# Fitting a nanobody to a NIPSNAP domain-containing protein

The surface this nanobody covers on its target, a NIPSNAP domain-containing protein, combines a helical stretch with neighboring loops and strands. It offers small alanines, larger hydrophobic side chains and charges of both signs. Every structure and every effect on binding described here is computed, not measured.

The target sequence: MPSQLRIYTINRGRLDDFVAAWRAGVSPLRQQFGFRVAGAWVIRERNQFVWILSYDGPQAWEAADAAYYGSPQRAALNPDPAQWIAQINHWFLEPVLFPQT

The starting nanobody: EVQLVESGGGLVQPGGSLTLSCAASGFTISSFFMAWYRQAPGKKRELVAGVSIGGIPYYMDSVKGRFTISRDNAKNSVYLQMNSLRAEDTAVYYCAALELGETPKSYWGQGTLVTVSS

Here is the predicted structure of the unmutated complex.
């Protein structure tokens, strides 16, 4: 099951706004498109939002991601939290310890 | 000016074939995931087929084996070969260029109508 670590550096003063918009819009919509949010955190001293996005559906990751980003629902998010992202880093993860449930 | 222009739509009988073309101008497609979406009347827009930067194709289940996506970076173009067309394939087809994974950057065409009717 592919999982991607995402680390977003957020515009100064906008971290709480980002979290609220992400929680209300991005998280539930990703799940509607077959993704799973394995976890999400903030690092306040770095003004960063950190989350792990997984996909266990029948499509390849790129196709599922394209379906999400090309959807009218993604285009309609308001506010769109992406407006406050200054920098994105992401990596696919290899599991070392398997989750029990 | 950034533009994606679709062509090749039209009226076709069930079982027929069409080739859709998408020509890009104002940017190069080589750094984009290229895709075809469709929207049938009363339905939400959906991904039909995509092709990665590295040329790996993806298809929705209902079109696998009937549709083929390809990209030609040298011609700055993307194609959708549609064979064995069915009435349920009737829709406006949109070409899109997506920069996946980061702040979304996408370009969309105006659409080309495909009608499959006996």
């Amino acid at each position: 099951m592919p999982s991607q670590l995402r680390i977003y550096t957020i515009n100064r003063g906008r971290l709480d706004d980002f979290v609220a918009a992400w929680r209300a819009g991005v998280s539930p919509l990703r799940q509607q498109f077959g993704f799973r949010v394995a976890g999400a955190w903030v690092i306040r001293e770095r003004n960063q939002f950190v989350w792990i996005l997984s996909y266990d559906g029948p499509q390849a990751w790129e196709a599922a991601d394209a379906a999400y980003y090309g959807s009218p629902q993604r285009a309609a998010l308001n506010p769109d939290p992406a407006q406050w992202i200054a920098q994105i880093n992401h990596w696919f993860l290899e599991p070392v310890l398997f989750p029990q449930t | 000016e950034v533009q994606l222009v679709e062509s090749g739509g039209g009226l076709v009988q069930p079982g027929g074939s069409l080739t859709l073309s998408c020509a890009a101008s104002g940017f190069t497609i080589s750094s984009f995931f290229m895709a075809w979406y469709r929207q049938a009347p009363g339905k939400k827009r959906e991904l039909v087929a995509g092709v990665s930067i590295g040329g790996i194709p993806y298809y929705m289940d209902s079109v696998k084996g009937r549709f083929t996506i390809s990209r030609d970076n040298a011609k700055n173009s993307v194609y959708l070969q549609m064979n064995s067309l069915r009435a349920e394939d009737t829709a406006v087809y949109y070409c899109a260029a997506l920069e996946l994974g980061e702040t979304p950057k996408s370009y969309w065409g105006q659409g080309t109508l495909v009608t499959v009717s006996s």

Each mutant is built from the parent sequence, meaning the best design so far, and compared with it. Mutations are always in the binder, whose variable loops are CDR1, CDR2 and CDR3.

## The binding loops and the target's helical face

The starting nanobody has no reliable placement on the target, so the contacts of its Phe33, Leu98 and Glu102 are unknown. Does it attach better after F33T+L98Y+E102D? No, it is predicted to attach less well. The mutant's placement is also uncertain, leaving no structural explanation.

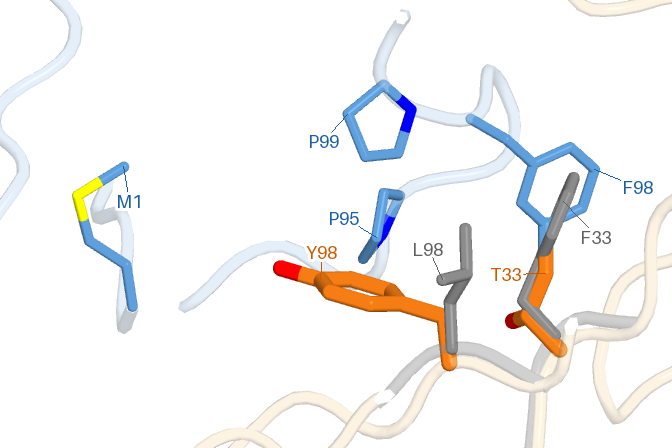
F33T and L98Y near target Met1, Pro95, Phe98 and Pro99, with the parent overlaid on the mutant's pose, old side chains gray, new ones orange and target residues blue. Dashes in these pictures mark polar contacts in a single prediction; the description keeps to bonds found in a majority of the models.

Ser52, in CDR2, likewise has no known partner. Would S52R be a step backward? Yes, predicted binding worsens. With neither pose trustworthy, the cause stays open.

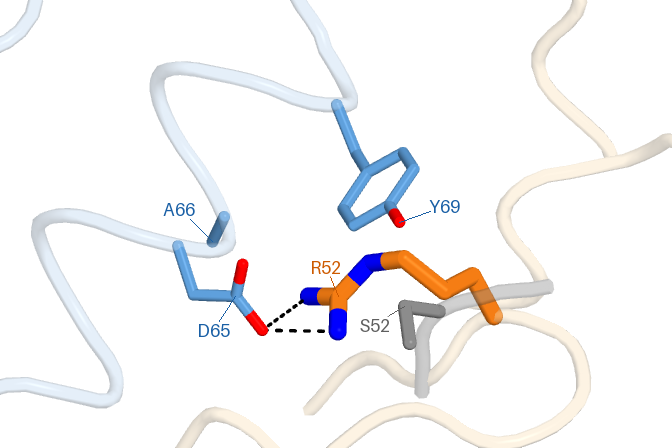
S52R near target Asp65, Ala66 and Tyr69, with the parent overlaid on the mutant's pose.

The contacts of Tyr58, also in CDR2, are equally unclear. Would ordering Y58H give you a better binder? Yes, a better one is predicted, and it becomes the parent sequence. The nanobody now takes a definite position, with His58 hydrogen bonding to target Glu62 and resting against target Ala63. A smaller ring with polar nitrogens may suit this acidic neighborhood.

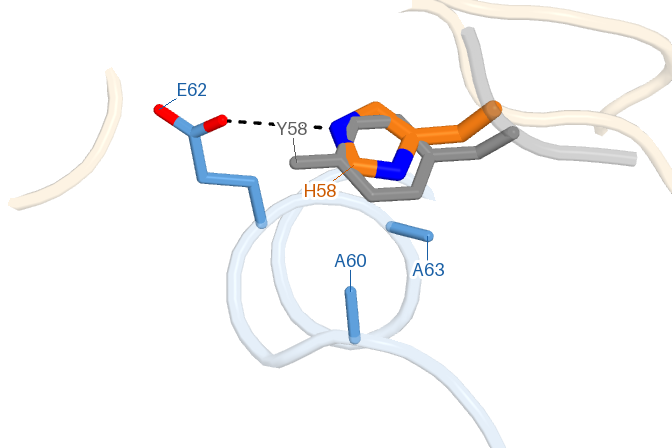
Y58H with target Ala60, Glu62 and Ala63.

In CDR3, Gly101 only grazes target Arg6, Asp65, Tyr69, Ile88 and His90, while Pro104 lies against target Ala82. Does the binder attach better after G101T+P104H? Yes, far better in the prediction, and both mutations are carried forward.

Thr101 makes a backbone hydrogen bond to target Tyr69. His104 meets target Tyr69 and Arg74 and hydrogen bonds to target Asp80. The binder's unchanged Glu102 also gains a hydrogen bond to target Tyr8, a salt bridge with target Arg74 and contact with target Ile85. The pair probably reseats the loop, though neither mutation can be credited alone.

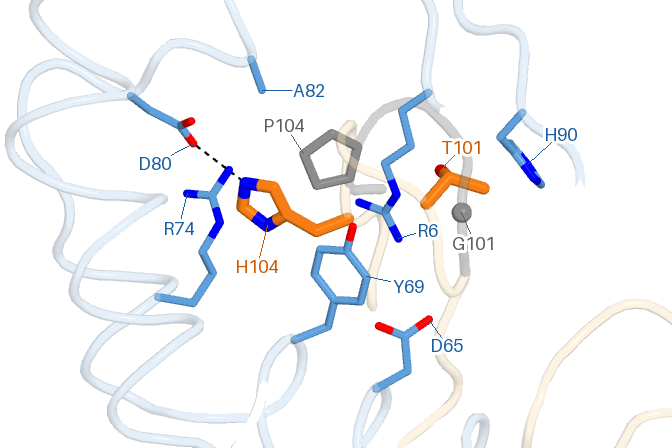
G101T+P104H with target Arg6, Asp65, Tyr69, Arg74, Asp80, Ala82 and His90.

## CDR3 between helices and strands

Binder Leu98 sits against target Ala66, and Thr101 has its backbone bond to target Tyr69. Would L98I+T101D be a step backward? Yes, computed binding worsens. Ile98 only skims target Ala66, Tyr69 and Gly70, while Asp101 trades the bond for contact with target Ile88. Either loss could be responsible.

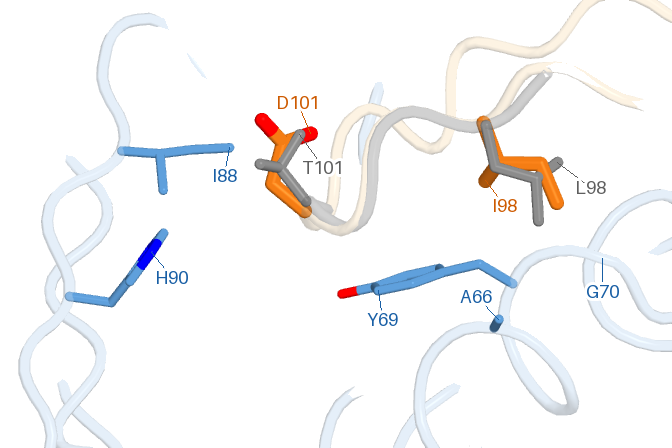
L98I+T101D with target Ala66, Tyr69, Gly70, Ile88 and His90.

Binder Ser52 hardly reaches target Glu62, whereas Leu100 covers target Glu62, Asp65, Ala66 and Tyr69. Glu102 forms salt bridges with target Arg6 and Arg74, hydrogen bonds with target Tyr8 and Tyr69, and touches target Ile85. Would S52V+L100D+E102D give you a better binder? No, a far worse one is predicted, with no dependable pose. Asp100 may be repelled by the acidic helix, and the shorter Asp102 may miss its partners.

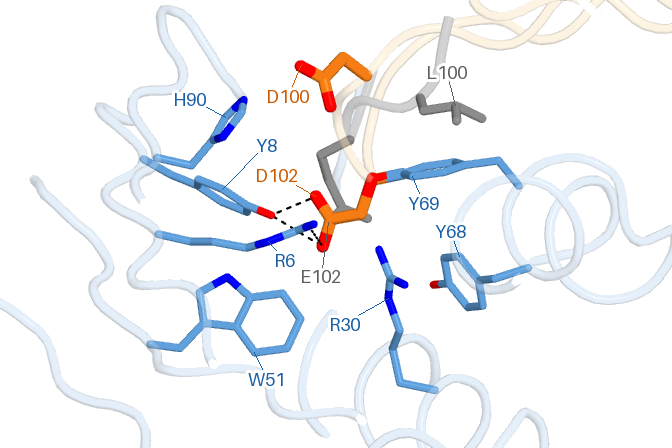
L100D and E102D with target Arg6, Tyr8, Arg30, Trp51, Tyr68, Tyr69 and His90.

Does the binder attach better after E102L, which makes the partner of those two target arginines hydrophobic? No, it is expected to attach less well. Leu102 merely brushes target Ile88. Binder Thr101 gains contacts with target His90, but His58 and Leu100 lose interactions with target Glu62, suggesting that the glutamate helps position more than its own loop.

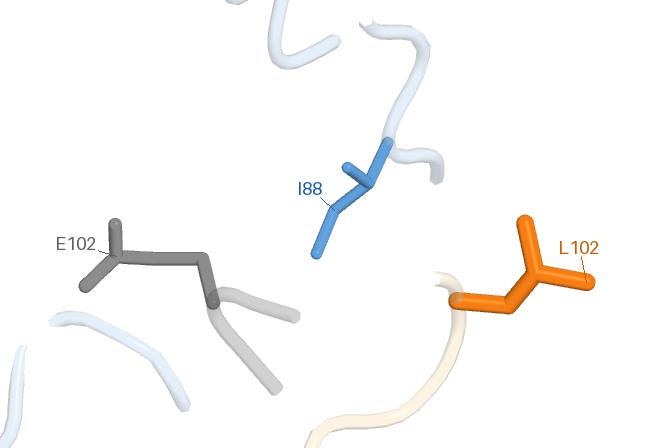
E102L beside target Ile88, with the parent overlaid on the mutant's pose.

Binder Phe33 rests on target Glu62 and Ala66, Ile56 has no consistent partner, and Thr103 lightly touches target Ala82 and Ile88. Would F33Y+I56T+T103I be a step backward? No, it is a predicted step forward, and all three join the parent sequence.

Tyr33 keeps the same contacts and Thr56 stays unengaged, but Ile103 settles against target Ile85 and Ile88. Binder Glu102 adds a hydrogen bond to target Tyr69, while His58 exchanges its bond to target Glu62 for contact with target Ala60. The cluster of isoleucines is a plausible source of the gain, although no mutant isolates it.

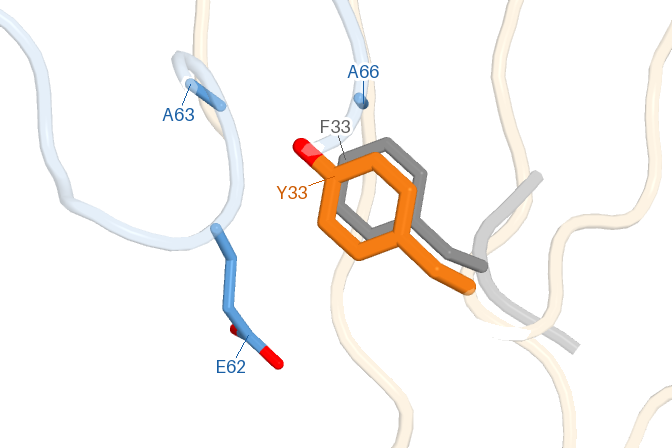
F33Y with target Glu62, Ala63 and Ala66.

Binder Glu102 still bridges target Arg6 and Arg74. Would ordering E102Q, which keeps the shape without the charge, give you a better binder? No, the prediction is a worse one. Gln102 only grazes target Ile88, Thr101 loses its bond to target Tyr69, and Ile103 leaves target Ile85. The charge itself appears to matter.

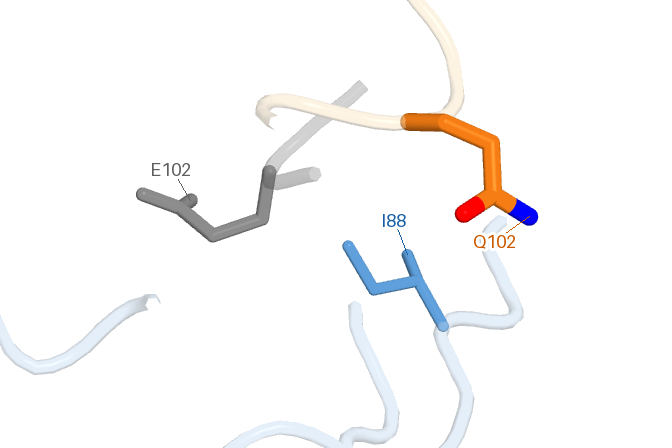
E102Q beside target Ile88, with the parent overlaid on the mutant's pose.

In this parent sequence, His104 leans on target Tyr69. Does the binder attach better after H104I? No, modelled attachment is weaker. Ile104 keeps that contact, but hydrogen bonds from Thr101 to target Tyr69 and from Glu102 to target Tyr8 disappear. Histidine may help keep its neighbors aligned.

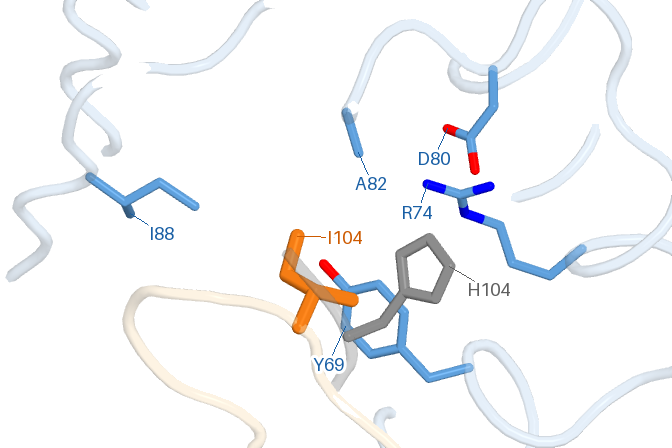
H104I with target Tyr69, Arg74, Asp80, Ala82 and Ile88.

Binder Leu98 and Leu100 both cover target Ala66, while Glu102 holds the target arginines. Would L98D+L100V+E102D be a step backward? Yes, predicted binding worsens sharply, and the pose becomes unreliable. Burying a charge and shortening two contacting side chains could each contribute.

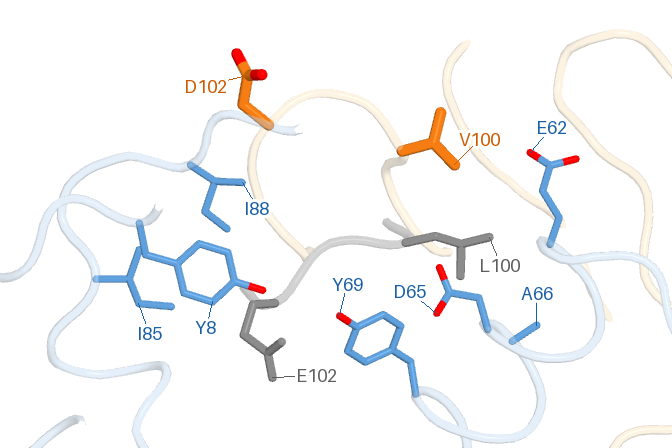
L100V and E102D overlaid on the parent's pose, with target Tyr8, Glu62, Asp65, Ala66, Tyr69, Ile85 and Ile88.

## The alanine-rich patch and its surroundings

Binder His58 lies against target Ala60 and Ala63. Would H58F give you a better binder? No, a far worse one is expected. Phe58 touches target Gln59 and Ala63, and framework Lys44 loses contact with target Pro72. An aromatic ring alone seems insufficient, so histidine's size or polarity may count.

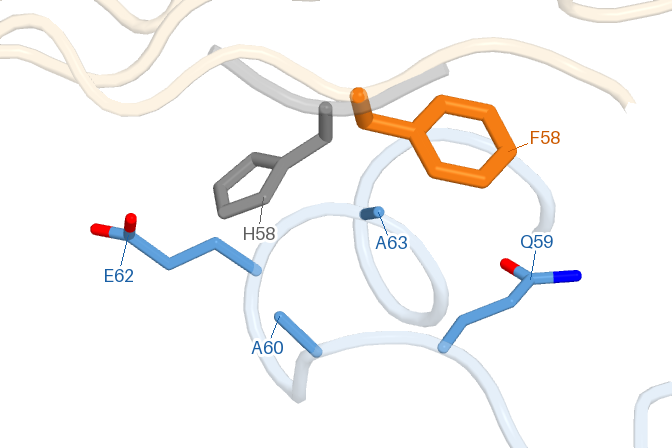
H58F with target Gln59, Ala60, Glu62 and Ala63.

Does the binder attach better after H58L+H104A, which replaces that histidine and the one on target Tyr69? No, it is predicted to attach far less well. Leu58 retains both target alanines, but Ala104 has no lasting contact. Thr101 loses its backbone bond, and Glu102 shifts from target Tyr8 and Ile85 toward target Arg30 and Tyr69. CDR3 appears displaced, though that need not explain the whole loss.

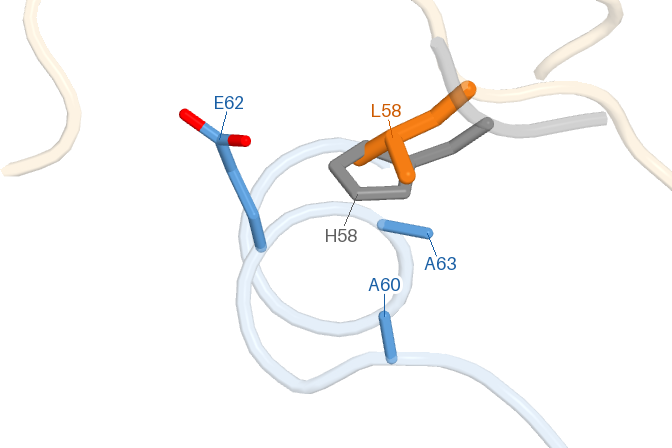
H58L with target Ala60, Glu62 and Ala63.

Next to Glu102 and its salt bridges, binder Ile103 contacts target Ile85 and Ile88. Would E102Y+I103L be a step backward? Yes, modelled binding worsens. Tyr102 rests on target Ile88, Leu103 finds no steady partner, and Thr101 loses its backbone bond. A new hydrogen bond from His104 to target Tyr69 apparently cannot compensate.

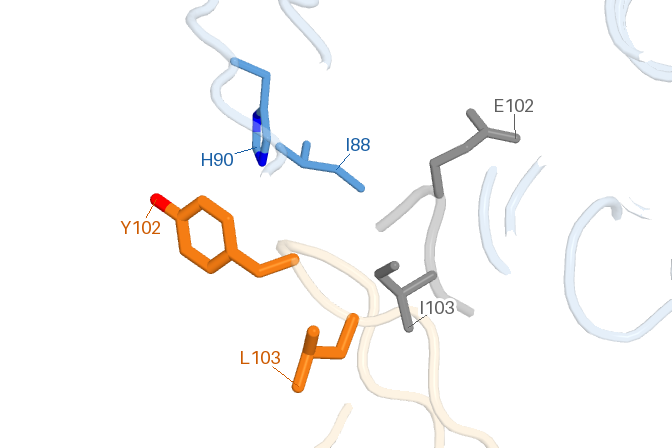
E102Y+I103L near target Ile88 and His90, with the parent overlaid on the mutant's pose.

Binder His58 covers target Ala60 and Ala63, and Leu100 spans target Glu62, Asp65 and Ala66. Would ordering H58M+L100T give you a better binder? No, it is computed to be far worse and cannot be placed reliably. Disturbing two holds on the same helix may be the cause.

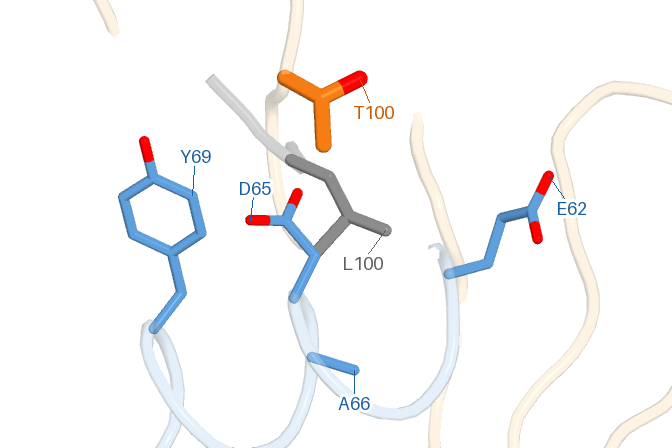
L100T with target Glu62, Asp65, Ala66 and Tyr69.

Binder Tyr33 shares target Glu62 and Ala66 with Leu100, while Thr101 bonds to target Tyr69. Does attachment improve after Y33H+L100F+T101S? No, predicted attachment is much weaker, with no credible pose. Phe100 might crowd the helix, but the three effects cannot be separated.

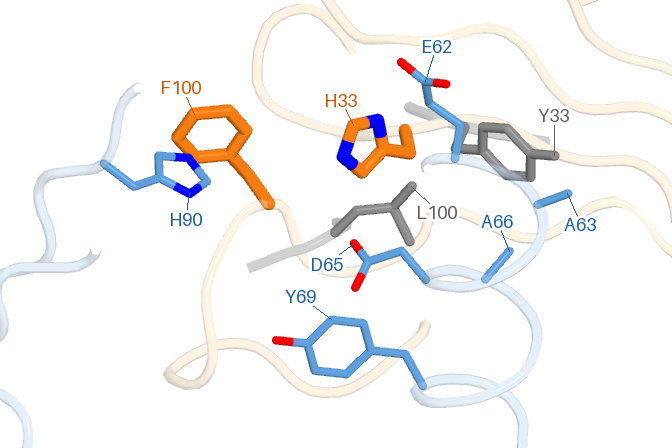
Y33H and L100F with target Glu62, Ala63, Asp65, Ala66, Tyr69 and His90.

Return to binder Leu98, on target Ala66. Would L98I alone be a step backward? Yes, a large one in predicted binding. Ile98 only brushes target Ala66, Tyr69 and Gly70, while framework Lys44 and Leu47 lose target Pro72 and Ala66, respectively. Branching closer to the backbone probably spoils a close fit.

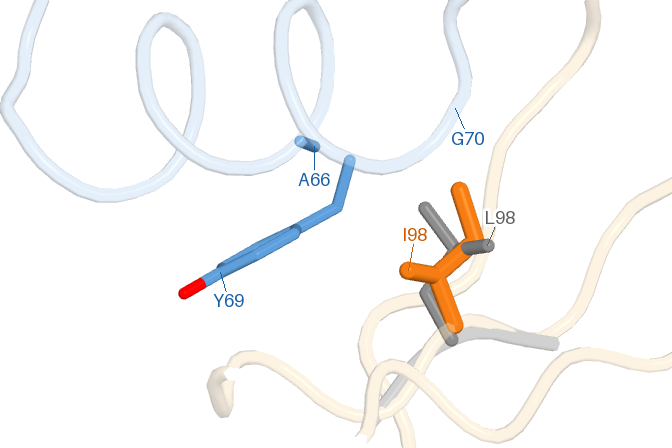
L98I with target Ala66, Tyr69 and Gly70.

Would H58L alone, replacing the histidine on target Ala60 and Ala63, give you a better binder? No, a far worse one is predicted, even with binder His104 intact. Leu58 meets target Gln59 and Ala63, while Leu47 loses target Ala66 and Ile103 loses target Ile85. Hydrophobic contact here seems no substitute for histidine.

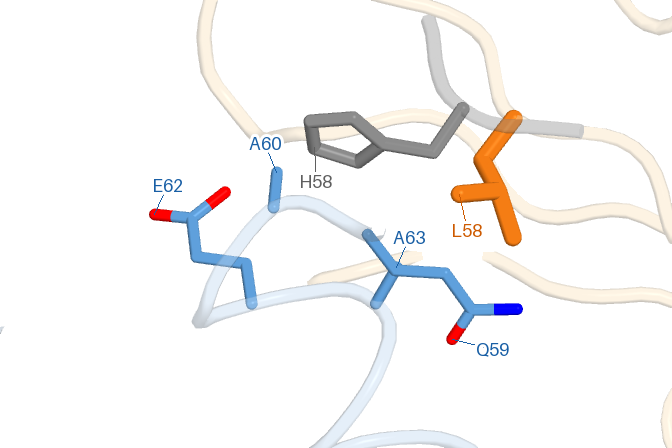
H58L with target Gln59, Ala60, Glu62 and Ala63.

Does the binder attach better after E102W, which puts a large ring in place of the glutamate between target Arg6 and Arg74? No, it is expected to attach less well. Trp102 lies on target Ile88, Leu100 loses target Glu62 and Ala66, and Thr101 loses its backbone bond. Bulk apparently cannot replace the charged network.

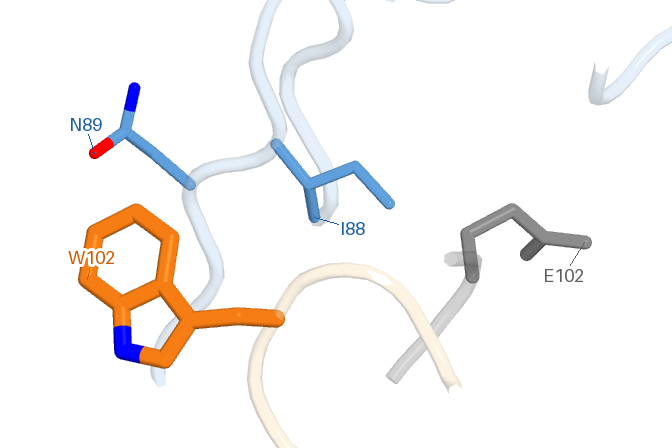
E102W near target Ile88 and Asn89, with the parent overlaid on the mutant's pose.

## The whole interface

The best design in the series carries F33Y+I56T+Y58H+G101T+T103I+P104H. It is predicted to bind far better than the start, with a confidently modelled interface.

Its sequence: EVQLVESGGGLVQPGGSLTLSCAASGFTISSFYMAWYRQAPGKKRELVAGVSIGGTPHYMDSVKGRFTISRDNAKNSVYLQMNSLRAEDTAVYYCAALELTEIHKSYWGQGTLVTVSS

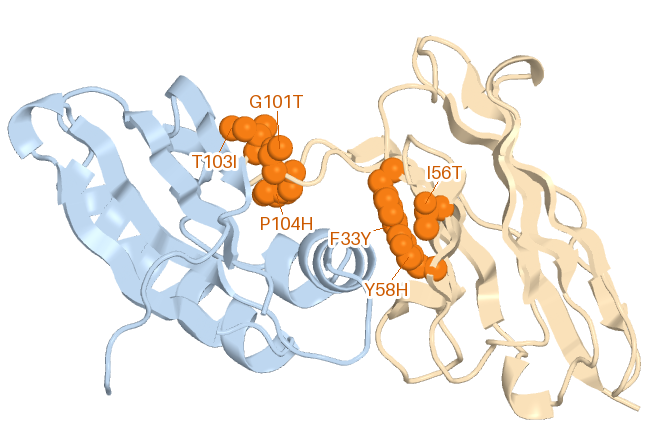
The final complex, with the target pale blue, the binder pale orange and side chains that differ from the start as orange spheres.

Along the target's helical face, the predictions favor a close fit: histidine at binder position 58 against target Ala60 and Ala63, and leucine at 98 against target Ala66. Binder Leu100 and an aromatic ring at 33 cover the same helix, though their evidence comes only from combined mutations. The framework contributes too, with Tyr37 and Arg45 hydrogen bonding to the target's backbone and Leu47 covering its alanines.

In CDR3, the predictions favor glutamate at 102, whose charge and reach suit target Arg6, Arg74, Tyr8 and Tyr69. Around it, the favored loop has Thr101 and His104 against target Tyr69, and hydrophobic Ile103 against target Ile85 and Ile88.

They argue against neutral replacements at binder position 102, tyrosine, phenylalanine or leucine at 58, and isoleucine at 98 or 104. Every combination that replaces Leu100 also fares far worse. On this surface, even a swap between similar side chains can carry a large predicted cost, often with contacts lost elsewhere in the interface.